The target is a thioredoxin domain protein from Archaeoglobaceae.

Target sequence (its residues carry no prefix): MIKAIVFTSDSCPYCRIFEKIVLNELKRKFPIEFEVVNISKNPDLAEKFNIEIVPTLILVKDGKVIGGFMGFSDLKTAEAAIKKQLKANCYGKCP

Starting antibody Fv (heavy chain H: and light chain L:, each numbered sequentially): VH: EVQLVQSGAEVKEPGSSVKVSCKASGGTFTSKIFSWVRQAPGQGLEWMGVINSAIGVTNYAQKFQGRVTITADESTTTVYMELSSLRSDDTALYYCARVAFDEDGDPGVGFWFDPWGQGTLVTVSS VL: AIRMTQSPSSLSASVGDRVTITCRASQSIYSYLNWYQQKPGKAPKVLIYGASTLHSGVPSRFSGSGSGTDFTLTISRLQPEDFATYYCQQIYGMPLSFGGGTKVEIK

Predicted structure:
Amino acid sequence: MIKAIVFTSDSCPYCRIFEKIVLNELKRKFPIEFEVVNISKNPDLAEKFNIEIVPTLILVKDGKVIGGFMGFSDLKTAEAAIKKQLKANCYGKCP
Amino acid sequence: EVQLVQSGAEVKEPGSSVKVSCKASGGTFTSKIFSWVRQAPGQGLEWMGVINSAIGVTNYAQKFQGRVTITADESTTTVYMELSSLRSDDTALYYCARVAFDEDGDPGVGFWFDPWGQGTLVTVSS
Amino acid sequence: AIRMTQSPSSLSASVGDRVTITCRASQSIYSYLNWYQQKPGKAPKVLIYGASTLHSGVPSRFSGSGSGTDFTLTISRLQPEDFATYYCQQIYGMPLSFGGGTKVEIK
């Protein structure tokens, strides 16, 4: 099962903009789970994936990172990145 | 003090590929995010892409999408940039840089490039 | 992609002059802007991040201001070692981008 983890922080004004403009559209377009993680409240998870730039979206399958993007990417770029990884990793198989 | 040391200058034929290395050494190494920037003779700085070397996640500038590949070998703290299908306007000085941030602050306030490697001149013959 | 427009592209100045360089973004980037200095034959060095914060070791004659779309780098009393090319960089959005540069030359 592939899920997306989106890393944000409390002191990240453009993370909120990213959530509204980009993340909400990704949630509508892709039938995968999206989990938003605040790195200020979840330092162990941020350390596990070496998350030092926010916003960051990673795609995880079976605990392993299979793709993603760092920083505030526009919607077209973000869609392309996710679509590519879904096709490569679970085309027609994922719930 | 972290230092970035790049591989030496290269002369390449059109249509070939080049792979430039960037080895990080020295100091306490806390950031694993690296970027590549090029500069053609007499021109400005052009961002090429970035990698989180710990997990292999990359972003590339659209101009280079399909021709550039940035990879990392975490065991040797070395980052690589490969540019394929070379043409004469790829002649440039290629820099790697570490992405730095205020480690005492919130990463959401920003980042910058520090340090930079010394640059690698790639000349594509005509 | 976010376009960064620097002006002027070059300027001539004397030691002791006040120099002002501007950078304009094609959309709001808040304060997600850096300034770099590059001397001939050398890699760039960061001067300012977050639009206005001086990087460690940078002389106080350098200052940055602005937010949104319009940003300024100021050198209050130009020194001989300040003759260089200056670049802004936005880090608000991927892909990252630099301005076209401003060359500061000896008058």

All structures and changes in binding here come from computation, not measurement.

## Mutant 1

Q: Would H:D106E/H:P107I make the starting design's predicted binding worse or better?

A: Better, and this becomes the current lead. In CDR-H3, H:Asp106 hydrogen-bonds to target Ser9, whereas the longer H:Glu106 bonds to Ser11. H:Pro107 rests against Ile39. H:Ile107 adds Glu52 and Val54 and makes a backbone hydrogen bond to Ser9. Isoleucine offers a branched hydrophobic surface and a backbone NH that proline lacks, which may help, though the edits are not tested apart.

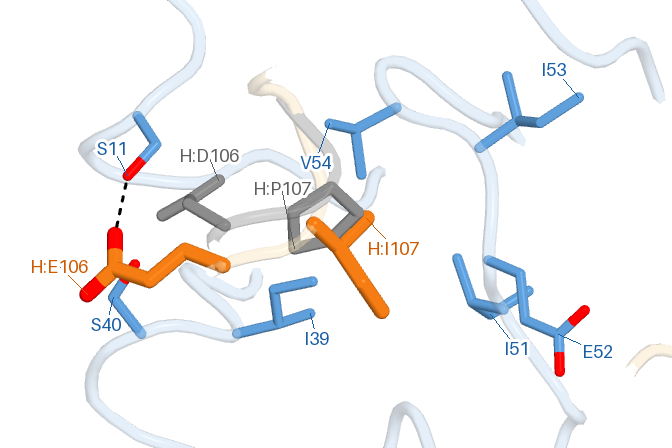
H:D106E/H:P107I near target Ser11, Ile39 and Val54, with old side chains gray, new ones orange and target residues blue. Dashes in these pictures mark polar contacts in a single prediction; the description keeps to bonds found in a majority of the models.

## Mutant 2

Q: Is H:S31G/H:N52L predicted to bind more strongly or more weakly than the current lead?

A: Much more weakly, so it is dropped. In the lead, H:Ser31 hydrogen-bonds to target Glu52, while H:Asn52 in CDR-H2 bonds to the backbone of Asn50 and lies against Met70. Neither new side chain can form such bonds. That explanation is tentative, because the mutant's modelled placement is too uncertain to show contacts.

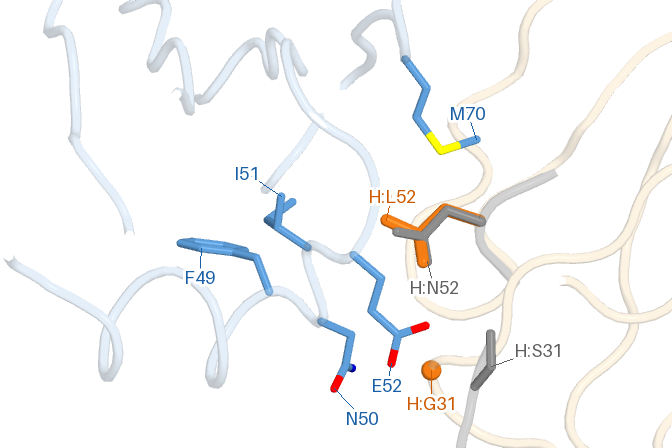
H:S31G/H:N52L with target Asn50, Glu52 and Met70.

## Mutant 3

Q: Would ordering H:N52R/L:Y92F give me a better binder, going by the prediction?

A: No, a far worse one is expected. H:Arg52 keeps the bond to the target's Asn50 backbone and touches Asn50, Ile51 and Met70. However, H:Ser31 and H:Ile33 lose Glu52, and H:Ile107 loses its Ser9 bond. In CDR-L3, L:Phe92 keeps Tyr14 but gives up Phe72. The long arginine may shift the interface, though its share of the loss is unknown.

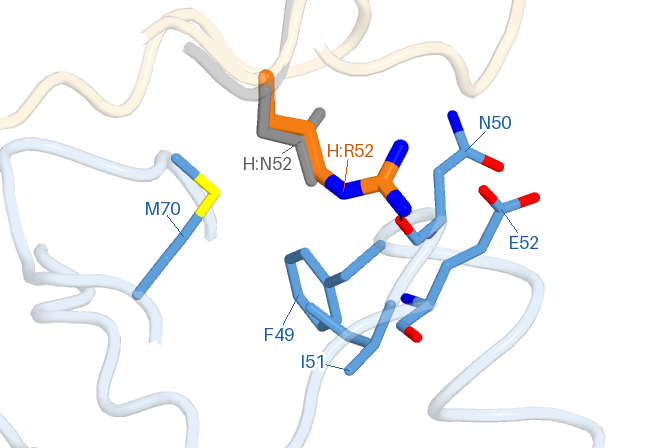
H:N52R among target Asn50, Ile51 and Met70.

## Mutant 4

Q: Give me a call on H:N52G/H:V99P: keep, cut, or indifferent?

A: Cut; predicted binding worsens sharply. H:Gly52 loses the Asn50 bond and only grazes target Met70. H:Val99 brushes Ile53, while proline makes no lasting contact and may distort the base of CDR-H3. H:Asn59 and H:Ile107 also lose hydrogen bonds. Leucine, arginine and glycine at H:52 all fare badly, suggesting that a compact polar residue fits best, although each comes with a second edit.

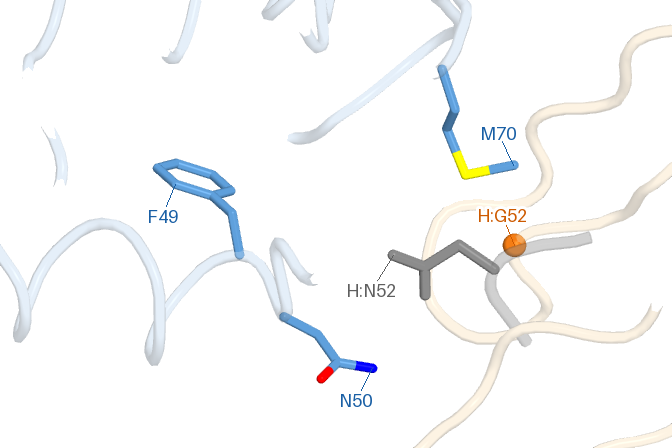
H:N52G beside target Asn50 and Met70.

## Mutant 5

Q: Hypothetically, would H:G108A/L:Y30R make modelled binding worse or better?

A: Much worse. H:Gly108 skims target Ser9, Ser11, Cys12 and Val54. Alanine skims only Ser11, and neighbouring H:Ile107 loses Ser9 and Val54. Even a methyl group may stop the loop from settling here. In CDR-L1, L:Arg30 trades tyrosine's faint touch on Ile17 for contact with Pro13, and L:Tyr92 loses Phe72, so the light chain could also contribute.

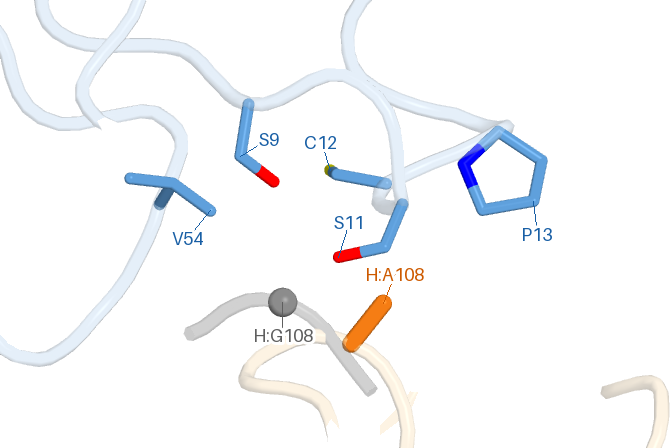
H:G108A near target Ser9, Ser11, Cys12 and Val54.

## Mutant 6

Q: Is H:K32Y/H:V99W expected to be a stronger or weaker binder than the current lead?

A: Far weaker. H:Tyr32 presses against target Asn50 and H:Trp99 against Ile53, where the old residues make only glancing contact. But H:Ile33 loses Ile53, H:Glu106 no longer nestles against Ser11, and H:Ile107 loses its Ser9 bond. The added rings seem to displace existing contacts.

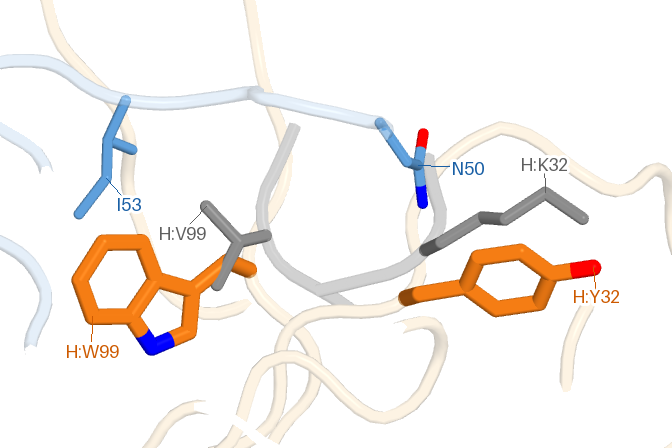
H:K32Y/H:V99W with target Asn50 and Ile53.

## Mutant 7

Q: Would ordering H:F111Y/L:Y92P get me a better predicted binder?

A: No, a roughly equivalent one, and the lead stays. H:Tyr111 meets target Ile53 as phenylalanine does. L:Pro92 keeps Tyr14 but loses Phe72. H:Ile107 loses Ser9 and Val54, and L:Tyr32 loses Tyr14. New hydrogen bonds may compensate, from H:Asn52 to Asn50 and from H:Glu106 to Ser9 and the Asp10 backbone. Losing the H:Ile107 bond to Ser9 is therefore not always costly.

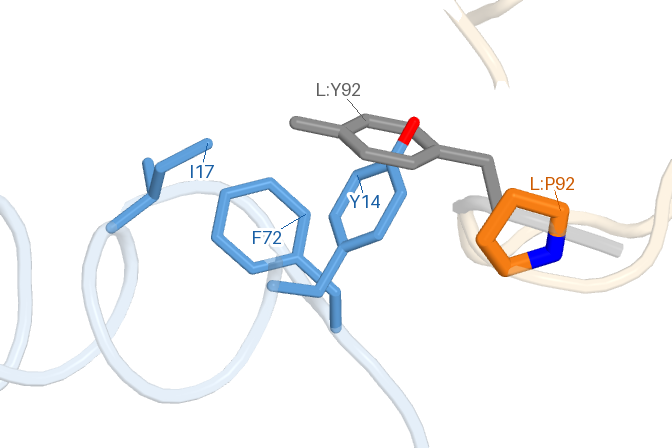
L:Y92P near target Tyr14, Ile17 and Phe72.

## Mutant 8

Q: What is the call on H:N59L/H:G108L: keep, cut, or indifferent?

A: Cut; computed binding falls steeply. H:Asn59 hydrogen-bonds to target Ser73 and the Met70 backbone, which leucine's side chain cannot do. H:Leu108 leans on Ser11, while H:Glu106 loses that residue and H:Ile107 loses Ser9. As with alanine, a side chain at H:108 may crowd the loop, but the bonds lost at H:59 could matter as much.

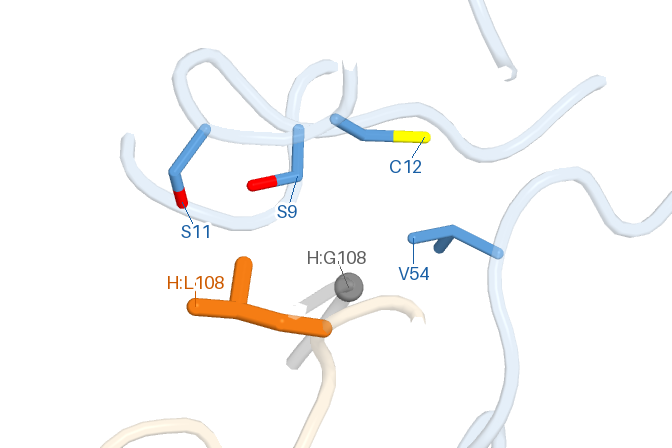
H:G108L beside target Ser9, Ser11, Cys12 and Val54.

## Mutant 9

Q: Would H:I107W/H:V109T/H:F111V make predicted binding worse or better?

A: Far worse. H:Trp107 gives up isoleucine's contacts with target Ser9, Ile39, Glu52 and Val54 and lies against Ile53 instead. H:Val111 fails to hold Ile53 as the aromatic ring does, and H:Thr109 loses a faint touch on Ser11. H:Phe101 moves from Glu52 to Ile53. The loop appears to rearrange, perhaps because tryptophan is too large and valine too short.

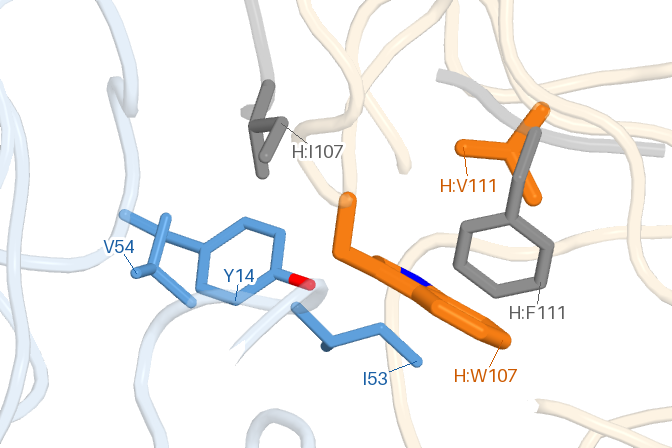
H:I107W/H:F111V near target Tyr14, Ile53 and Val54, with the old binder laid onto the new pose.

## Mutant 10

Q: Is H:A54I/H:T58K a stronger or weaker binder than the current lead in the prediction?

A: Neither; it is about on par and is not carried forward. H:Ile54 contacts target Asn50 just as alanine does. H:Lys58, like threonine, only brushes Gly68 and Met70. H:Asn59 gains contact with Phe69 and Met70 to no evident benefit. The larger side chains seem to fit without finding new partners.

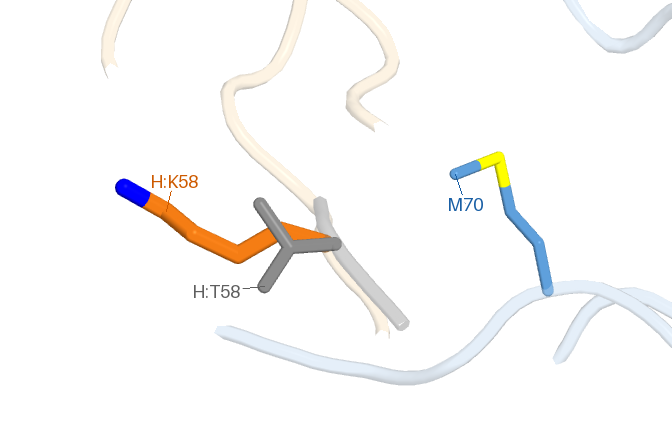
H:T58K near target Met70.

## Mutant 11

Q: Should I expect a better binder from ordering H:E106D/L:Y32R/L:G93N?

A: No, the prediction is for a worse one. H:Asp106 keeps target Ser11 and adds a bond to Ser9, while H:Ile107 loses its own. L:Tyr32 lies against Pro13 and Tyr14, whereas arginine drops Pro13 and hydrogen-bonds to Tyr14. L:Asn93 remains marginal, near Phe72 and Ser73. The new bonds may not repay the loss of a flat ring, but no edit is isolated.

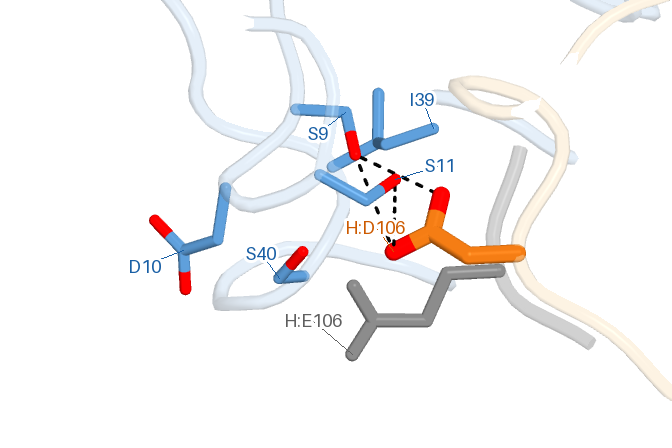
H:E106D near target Ser9, Asp10 and Ser11.

## Mutant 12

Q: Give me a call on L:Y30S/L:G93K: keep, cut, or indifferent?

A: Keep; predicted binding improves, and this is now the current lead. L:Gly93 hardly reaches target Phe72, but lysine lies against it, plausibly using its long hydrocarbon stem. L:Ser30 gives up only a faint touch on Ile17, and L:Tyr32 loses Pro13. The Phe72 contact is an appealing explanation, though removing the ring at L:30 may also help.

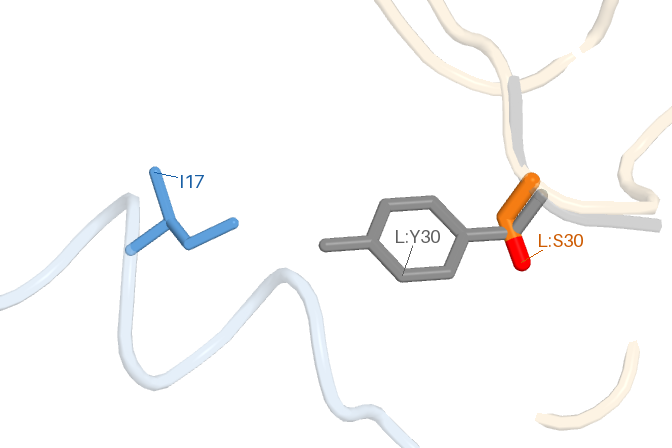
L:Y30S near target Ile17.

## Mutant 13

Q: Hypothetically, would H:F101Y/L:M94T make computed binding worse or better?

A: Much worse. L:Met94 spreads over target Met70, Gly71 and Phe72. Threonine keeps the backbone-to-backbone bond with Phe72 and adds bonds to that backbone and Ser73, but loses the nonpolar contact. H:Tyr101 still meets Glu52, while H:Ile55 loses Phe49. The likeliest reading is that hydrogen bonds cannot replace methionine's hydrophobic cover, although H:F101Y may contribute.

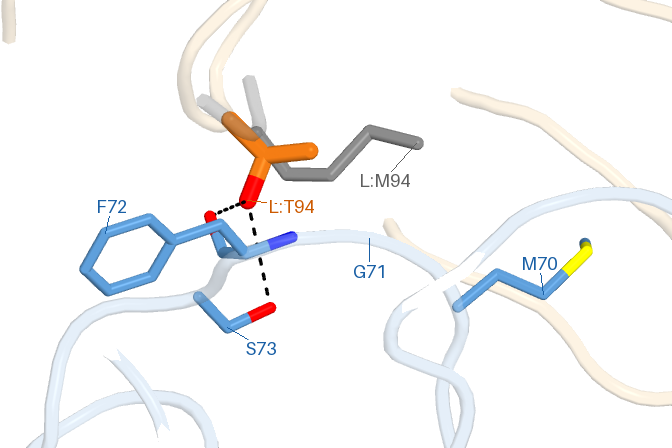
L:M94T with target Met70, Gly71, Phe72 and Ser73.

## Mutant 14

Q: Is H:A100S/H:F101K/H:F111Y predicted to bind more strongly or more weakly than the current lead?

A: More strongly, so it takes over as the lead. Neither residue at H:100 holds the target, H:Lys101 loses phenylalanine's contact with Glu52, and H:Tyr111 keeps Ile53. The contacts do not explain the gain. Lysine might favor the acidic Glu52 from a distance, but no salt bridge appears.

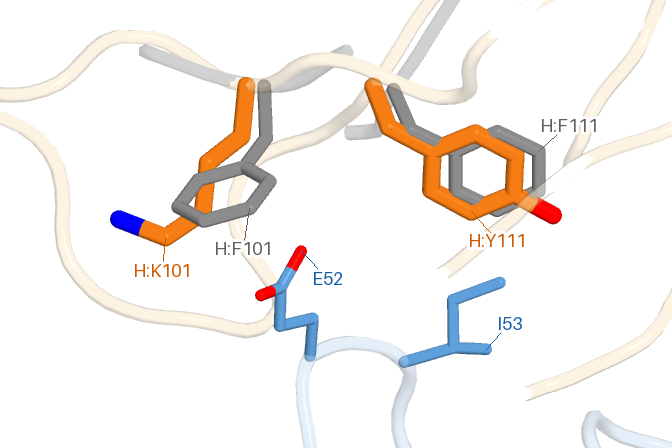
H:F101K/H:F111Y near target Glu52 and Ile53.

## Mutant 15

Q: Would ordering H:T58N/L:Y32M give me a better binder, as modelled?

A: No, a worse one. H:Asn58 skims target Gly68, Phe69 and Met70 just as threonine does. In the current lead, L:Tyr32 lies against Tyr14 and hydrogen-bonds to the Ser11 backbone. Methionine keeps Tyr14 but loses the bond. Together with mutant 11, this suggests that tyrosine's ring and hydroxyl suit the site.

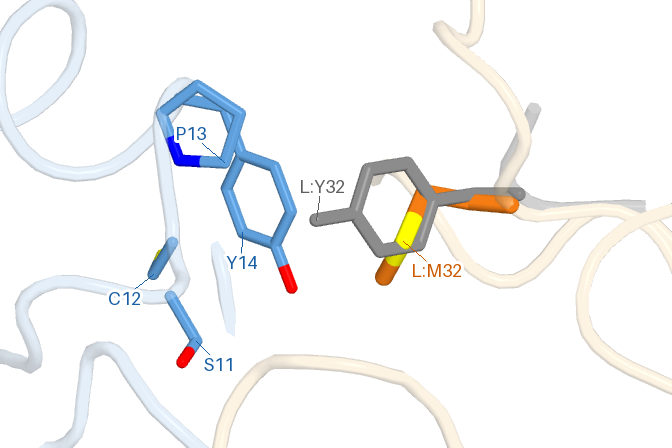
L:Y32M near target Ser11, Pro13 and Tyr14.

## What the target wants

The best design overall is mutant 14, which carries H:A100S/H:F101K/H:D106E/H:P107I/H:F111Y/L:Y30S/L:G93K. It is predicted to bind far better than the starting design, with a confidently modelled interface.

Final sequence: VH: EVQLVQSGAEVKEPGSSVKVSCKASGGTFTSKIFSWVRQAPGQGLEWMGVINSAIGVTNYAQKFQGRVTITADESTTTVYMELSSLRSDDTALYYCARVSKDEDGEIGVGYWFDPWGQGTLVTVSS VL: AIRMTQSPSSLSASVGDRVTITCRASQSISSYLNWYQQKPGKAPKVLIYGASTLHSGVPSRFSGSGSGTDFTLTISRLQPEDFATYYCQQIYKMPLSFGGGTKVEIK

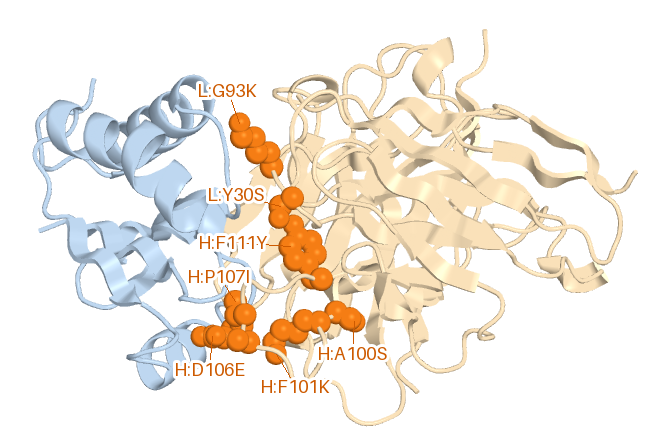
The whole final complex, with the target pale blue, the binder pale orange and side chains that differ from the start as orange spheres.

Every mutant combines edits, so preferences at single positions are inferences. In CDR-H3, the predictions favor glutamate at H:106 to hydrogen-bond with target Ser11 and Ser40, and isoleucine at H:107 to cover Ile39, Glu52, Ile53 and Val54. They also favor glycine at H:108 and an aromatic ring at H:111 against Ile53.

In CDR-H2, they favor asparagine at H:52 for the Asn50 backbone and at H:59 for Ser73 and the Met70 backbone. Around these, the untested H:Ile33, H:Val50, H:Ile55 and H:Val57 supply hydrophobic contact with Phe49, Val65, Phe69 and Met70. In the light chain, they favor tyrosine at L:32 for Ser11 and Tyr14, lysine at L:93 against Phe72, and methionine at L:94 across Met70 to Phe72.

The predictions argue against side chains at H:108, proline or tryptophan at H:99, tryptophan at H:107, replacing either asparagine, and trading L:Met94 for a short polar residue. A new contact seems to be worth little when it displaces those around it.